The starting design was an 83-residue minibinder, modelled against a BTB domain-containing protein from Glomeromycetes.

Target sequence: MTTTTTTTTTTQFLPLDQFVPDLQNVDFQGHLQLIDGIPINYILEKLHNLGPSYYNDKSTADTELHIKGYNKNPFFVHKEYLILQSNFFQKVFKNLTSGDVVTIGLPFPQNFEPILEYLYDGNDDKLYESLDADNYKKIWENVKYLGLGVKAVAVCEAFQEYSET

Starting sequence: MTGTLTVRRTSDGLHMELDGNDSDKTRRRVAFYERLMRLVDADDEADEELFIRLIRFFARRLGFTEMSISSESEDEIVFKLRQ

The predicted pose of the binder on its target:
């Protein structure tokens, strides 16, 4: 390592308050929700870029997530993918000292995995393709229960509109 | 509880290391944050203020409540963290 620079030393500690965004109010016109002055869509872009390589990866996950009544538990998750995209998970993980094993209930426990995949990849088309006449209302209820943003709701609405034609 | 987070630009890319009372879980989270920060470091539109704000976010997620910059050079920033 080589350095030729002026080193600036500061001893002032600054609080690290977490600003929890209201994900329901994120809009597409660039009015971005902020966490510590960071546009939330910026950090989500980076997360979604990495998402497929981290999905359900036990070796990197920080949380073991169980869905009550689901027969293929557990999911191995990274809290950032959840707290930045879901009002429900923001509340669940508000306390950083919470344990590594979390159990939650959902309106339709068997319809969780497409939603978790979506939280990791942000892929609207993939979520849409996962919908069918049997499951879309159930996934939509889970999306609403989890307090996901308007994009996930819009995918469910688009499927409903298509299926009614 | 206290910690020292060193963020250093090397020939192999951005490296992050937390010294202190860390666990295997904490090391995995730091490694995850390192991967994210490598994407940020490669982004020509990201400035130092955004970079430091992201570090603050990650420090909070690691359980710390306060942070200071202990030293800063062209290729290294050292943060002191405490609860």
């Amino acid at each position: 390592m080589t350095t030729t620079t002026t080193t600036t030393t500061t001893t002032q500690f600054l609080p690290l308050d977490q600003f929890v965004p209201d994900l329901q109010n994120v809009d597409f016109q660039g009015h971005l929700q902020l966490i510590d002055g960071i546009p939330i869509n910026y950090i989500l872009e980076k997360l979604h870029n990495l998402g497929p390589s981290y999905y359900n990866d036990k070796s990197t996950a920080d949380t073991e997530l169980h869905i009550k009544g689901y027969n293929k538990n557990p999911f191995f998750v990274h809290k950032e993918y959840l707290i930045l995209q879901s009002n429900f998970f923001q509340k669940v993980f508000k306390n950083l000292t919470s344990g590594d094993v979390v159990t939650i209930g959902l309106p339709f426990p068997q319809n969780f995995e497409p939603i978790l995949e979506y939280l990791y990849d942000g892929n609207d088309d993939k979520l849409y393709e996962s919908l069918d006449a049997d499951n879309y209302k159930k996934i939509w209820e889970n999306v609403k229960y989890l307090g996901l943003g308007v994009k996930a709701v819009a995918v469910c609405e688009a499927f409903q509109e298509y299926s009614e034609t | 509880m206290t910690g020292t987070l060193t963020v250093r630009r090397t020939s192999d890319g951005l490296h992050m290391e937390l010294d202190g009372n860390d666990s295997d879980k904490t090391r995995r989270r730091v490694a995850f944050y390192e991967r994210l920060m490598r994407l940020v470091d490669a982004d020509d539109e990201a400035d130092e203020e955004l970079f430091i704000r992201l570090i603050r976010f990650f420090a909070r997620r690691l359980g710390f409540t306060e942070m200071s910059i202990s030293s800063e050079s062209e290729d290294e920033i050292v943060f002191k963290l405490r609860q």

All the structures and binding outcomes here came from computation, and none was measured.

The binder sat on the target with two helices and a strand. Its first helix laid Phe32, Leu36 and Leu39 across a patch around the target's Leu47, Leu50 and Tyr54. Its second helix brought Leu50, Leu54 and Phe57 to the region of the target's Ile35, Ile38, Tyr42 and Ile43. Its third strand paired, backbone to backbone, with the target near Leu14 and Leu16.

## Position 60

The first candidate changed Arg60 to Lys, which seemed neutral for predicted binding. In the binder's second helix, arginine had touched the target's Leu16 and Gln18 and hydrogen-bonded to the Leu16 backbone. Lysine stayed against Leu16, bonded to the Asp17 backbone instead and formed a salt bridge with Asp36. One long, positive side chain apparently stood in for another, and the starting design remained the best design so far.

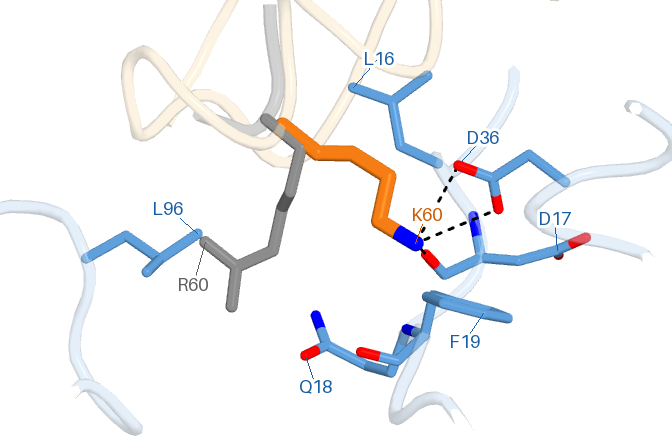
Arg60 to Lys near the target's Leu16, Asp17, Gln18 and Asp36, with the old side chain gray, the new one orange and target residues blue. Only one of the repeated predictions is pictured each time, with dashes for its possible hydrogen bonds; some don't hold up in repeat predictions, and the text doesn't count them.

## Position 74

Modelling placed Glu74 to Asp level with the best design so far. This binder loop residue only grazed the target's threonine-rich tail, at Thr4 before and at Thr4 and Thr5 afterwards. The binder's Glu72 gained a backbone hydrogen bond to the target's Thr7, without evident benefit, and the substitution was left behind.

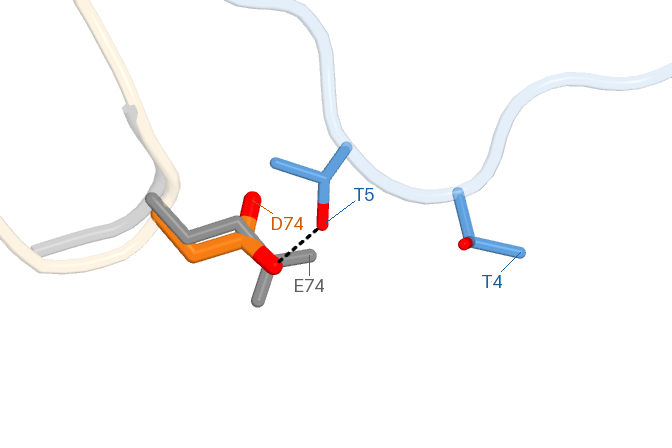
Glu74 to Asp beside the target's Thr4 and Thr5.

## Position 32

Phe32 to Val yielded a binder predicted to grip the target far less firmly. From the first helix, the phenyl ring had reached the target's Leu47, Tyr54, His78 and Tyr81, whereas valine reached only Tyr54. The small side chain probably left this largely aromatic pocket underfilled, so phenylalanine stayed.

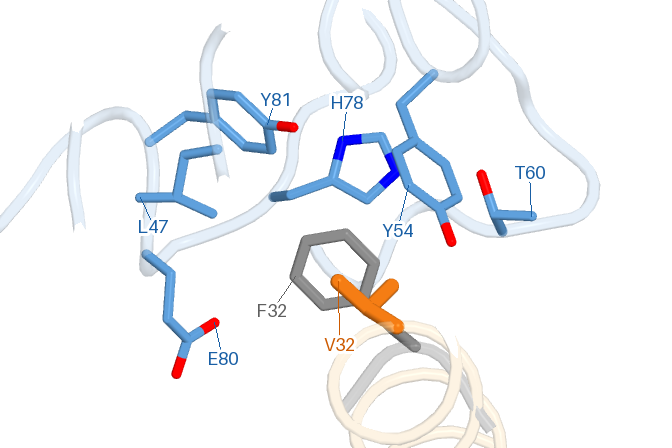
Phe32 to Val among the target's Leu47, Tyr54, His78 and Tyr81.

## Position 28

Arg28 to Val seemed to help predicted binding. Arginine, in the first helix, had hydrogen-bonded to the backbone of the target's Ala61, while valine rested against Thr60. A compact side chain may suit that loop better than a long, flexible one. The binder's Lys25 also moved away from the like charge of the target's Lys79, which may have helped, although it lost close contact with Asp100 and the binder's Phe32 lost His78. This candidate became the best design so far, and Val28 was carried forward.

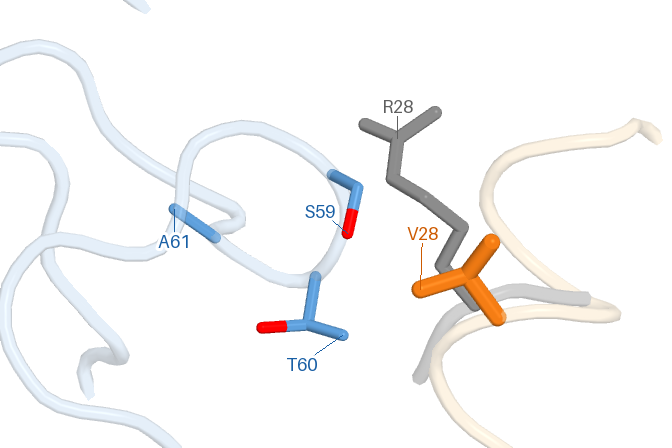
Arg28 to Val beside the target's Ser59, Thr60 and Ala61.

## Position 32 again

Phe32 to Leu came out below the best design so far in predicted binding. Leucine kept the target's Tyr54 but exchanged Tyr81 for Glu80, a poorer partner for a hydrocarbon. Together with the valine result, this suggested that the pocket preferred a broad aromatic ring, and phenylalanine was retained.

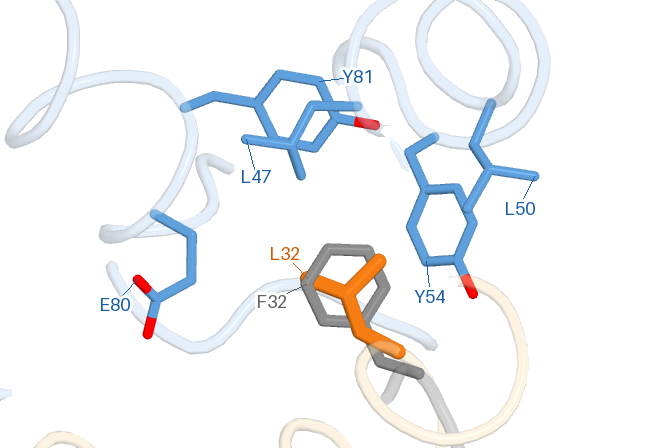
Phe32 to Leu near the target's Tyr54, Glu80 and Tyr81.

## Position 67

With Met67 to Leu, the binder was expected to hold on about as firmly as before. Methionine, in the third strand, had made a backbone hydrogen bond with the target's Leu14 and leaned on Leu16. Leucine merely brushed Phe13. The contacts did not explain why those losses cost so little, and the substitution was not adopted.

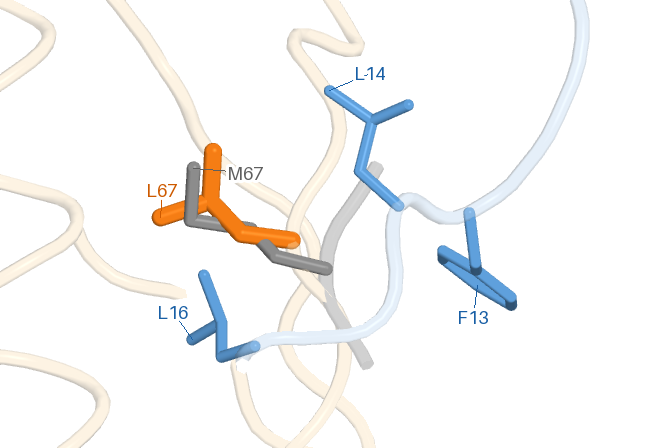
Met67 to Leu near the target's Phe13, Leu14 and Leu16.

## Position 39

Leu39 to Glu looked neutral in the prediction. Leucine, in the first helix, had lain against the target's Lys46, Asn49 and Leu50, and glutamate kept only Leu50. The site may be exposed enough to tolerate a charge, or a new salt bridge from the binder's Arg60 to the target's Asp36 may have compensated. Leucine stayed.

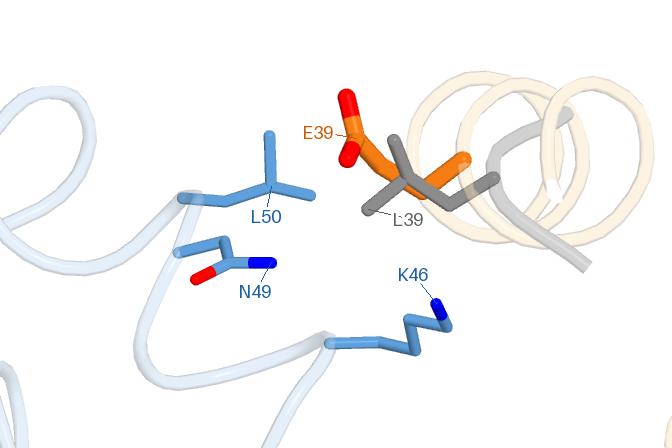
Leu39 to Glu near the target's Lys46, Asn49 and Leu50.

## Position 53

The calculation put Arg53 to Ala on a par with the best design so far. Arginine, in the second helix, had touched the target's Gly37 and Ile38 and hydrogen-bonded to the Gly37 backbone. Alanine kept just the Ile38 contact, suggesting that the hydrogen bond added little. The candidate was set aside.

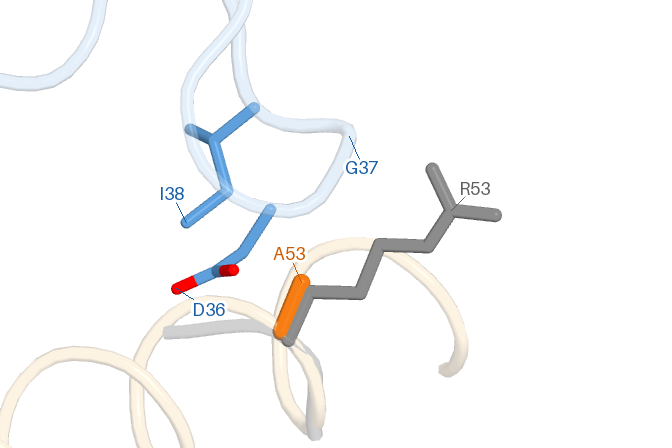
Arg53 to Ala beside the target's Gly37 and Ile38.

## Position 54

Leu54 to Asp gave a much weaker predicted grip. Leucine, in the second helix, had sat against the target's Ile38. Aspartate lost that contact and only skimmed Tyr42 and Ile43, while the binder's Leu50 also came away from Ile38. A short, charged side chain probably paid heavily for shedding water in such oily surroundings, and it was rejected.

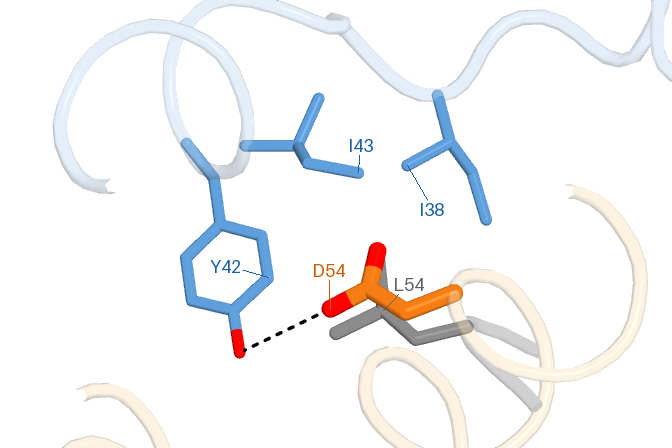
Leu54 to Asp among the target's Ile38, Tyr42 and Ile43.

## Position 72

Glu72 to Val appeared to leave predicted binding unchanged. Glutamate, in the third strand, had formed backbone hydrogen bonds with the target's Thr7, whereas valine found no lasting partner. That tail may be too mobile to offer much, and the substitution was not kept.

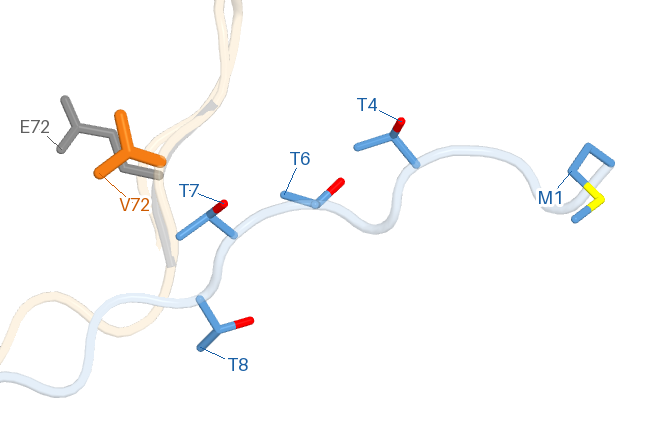
Glu72 to Val near the target's Thr6, Thr7 and Thr8.

## Position 41

Asp41 to Ser was computed to bind about as well as the best design so far. Neither side chain at this first-helix position kept in contact with the target, so removing the charge plausibly mattered little. Aspartate stayed.

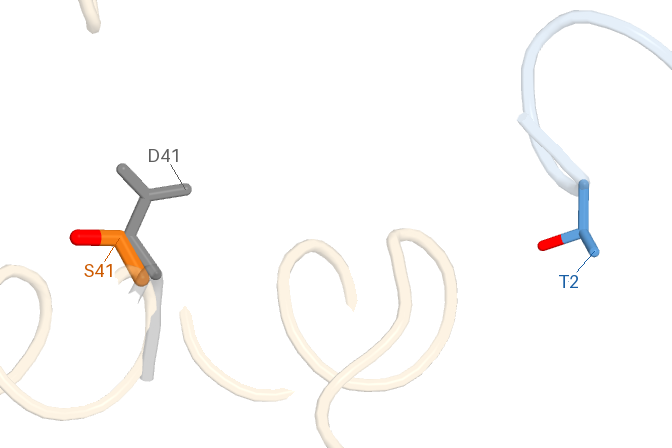
Asp41 to Ser, shown with the target's Thr2.

## Position 64

Phe64 to Leu produced a binder with much the same modelled grip. Both side chains, in the loop before the third strand, only glanced off the target's Leu16. This ring seemed to have no target pocket to fill, unlike the binder's Phe32, and the design stayed as it was.

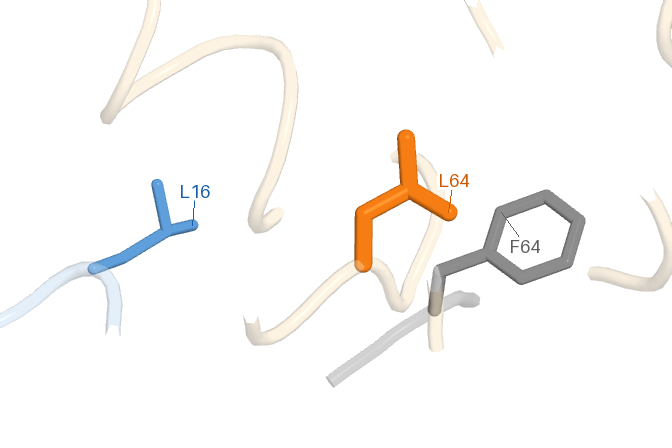
Phe64 to Leu beside the target's Leu16.

## Position 72 again

Glu72 to Thr seemed to make no difference to predicted binding. Threonine gave up the backbone bonds to the target's Thr7 and lightly touched Thr5, Thr6 and Thr7. Charged, nonpolar and polar residues had now fared alike here, pointing to a permissive position. Glutamate remained.

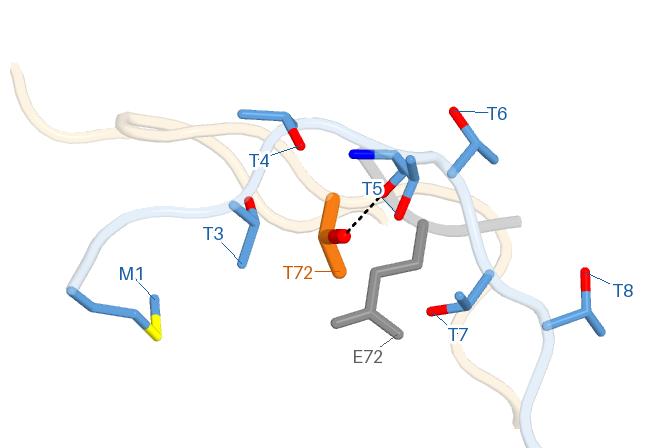
Glu72 to Thr along the target's Thr5, Thr6 and Thr7.

## Position 54 again

Modelling placed Leu54 to Met above the best design so far. Where leucine had met only the target's Ile38, methionine also reached Tyr42 and Ile43. Its longer, flexible, nonpolar chain probably filled the hydrophobic patch that aspartate had suited so poorly. The binder's Asp43 also settled against the target's Tyr42, though the binder's Phe57 lost the target's Leu84. This candidate became the best design so far, carrying Met54 alongside Val28.

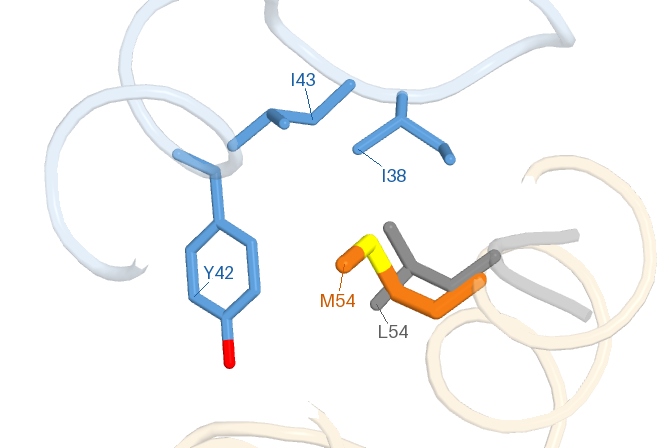
Leu54 to Met among the target's Ile38, Tyr42 and Ile43.

## Position 82

After Arg82 to Val, the binder was predicted to grip about as firmly. Arginine, in the fourth strand, had lain against the target's Phe13, and valine made no persistent contact. Other binder residues also covered that ring, which may have made this contact dispensable. The substitution was not taken up.

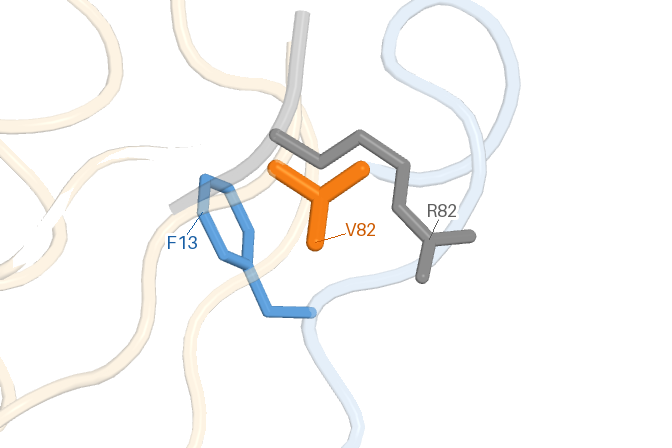
Arg82 to Val near the target's Phe13.

## Position 56

Arg56 to Glu seemed to hurt predicted binding. Arginine, in the second helix, had rested on the target's Leu16. Glutamate turned to Thr11 and Phe13, hydrogen-bonding to Thr11, and the binder's Arg53 lost its bond to the target's Gly37. The target's Asp17 and Asp36 had each paired with Arg56 in some earlier models, so the charge reversal may have been unwelcome, as may the loss of cover over Leu16. Arginine was kept.

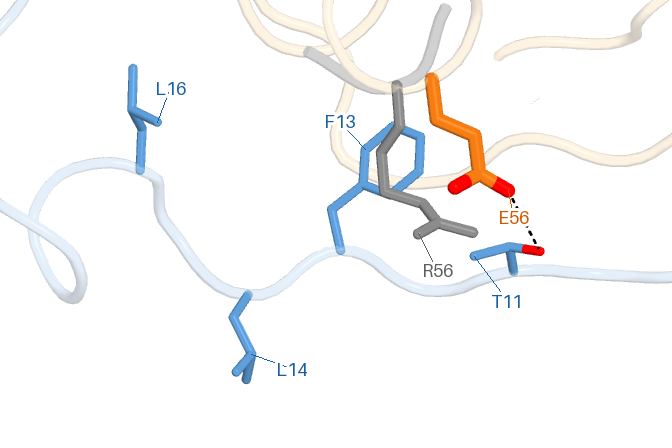
Arg56 to Glu near the target's Thr11, Phe13 and Leu16.

## Position 35

In the calculation, Arg35 to Gln stood level with the best design so far. Arginine, in the first helix, had stretched over the target's Leu50 and Tyr54 and hydrogen-bonded to Tyr54. Glutamine made only faint contact with either. The binder's Phe32 regained the target's His78, perhaps offsetting the loss, and the candidate was not carried forward.

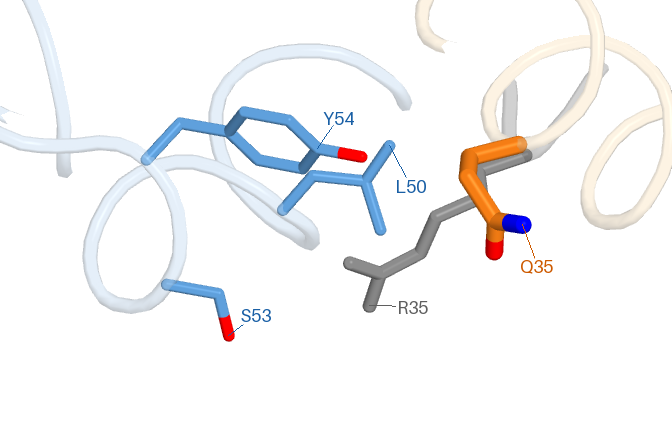
Arg35 to Gln beside the target's Leu50 and Tyr54.

## Position 33

Tyr33 to Phe yielded a binder expected to hold the target about as firmly. Removing the hydroxyl from this first-helix residue removed a hydrogen bond to the target's Glu80, but the ring stayed against that side chain. The bond was probably worth little in competition with water, and tyrosine stayed.

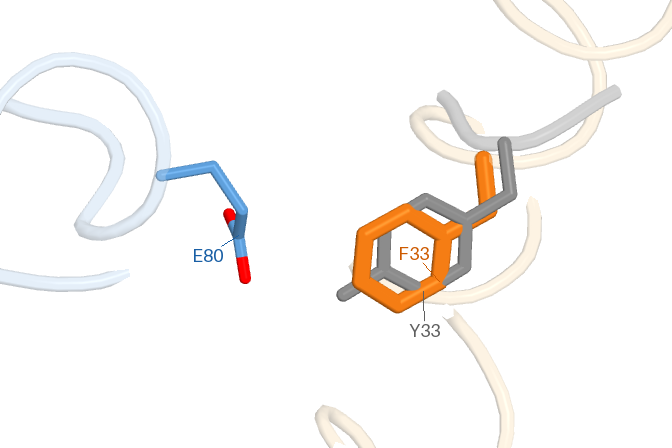
Tyr33 to Phe beside the target's Glu80.

## What the target favored

The best design overall combined Arg28 to Val with Leu54 to Met. It was predicted to bind far better than the starting design, with a confidently modelled interface.

Final sequence: MTGTLTVRRTSDGLHMELDGNDSDKTRVRVAFYERLMRLVDADDEADEELFIRMIRFFARRLGFTEMSISSESEDEIVFKLRQ

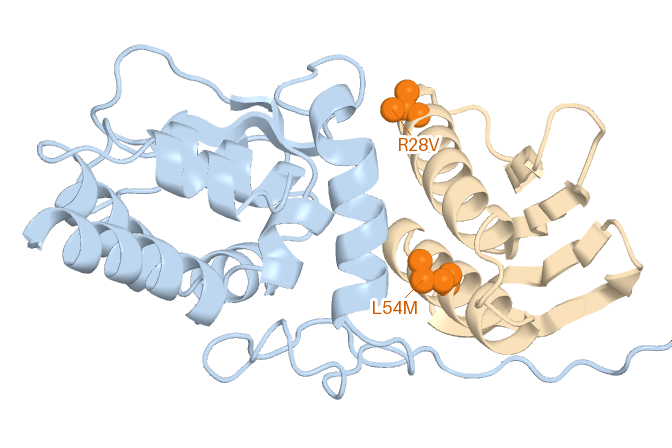
The final complex, with the target pale blue, the binder pale orange and the side chains that differ from the start as orange spheres.

The predictions favored a well-filled hydrophobic interface. On the binder, that meant an aromatic ring at position 32 against the target's Tyr54 and Tyr81, and a long nonpolar side chain at 54 across the target's Ile38, Tyr42 and Ile43. They also preferred compact valine at 28, beside the target's Thr60, and arginine over glutamate at 56, near the target's Leu16.

The binder's Leu36, Leu50 and Phe57, and its salt bridges from Lys25, Arg29 and Asp43, also sat in the final interface, though none was tested by substitution. The side-chain hydrogen bonds from binder positions 33, 35 and 53 each looked dispensable, as did contacts with the target's threonine tail. What the predictions argued against was a smaller aliphatic side chain at 32, or a negative charge at 54 or 56.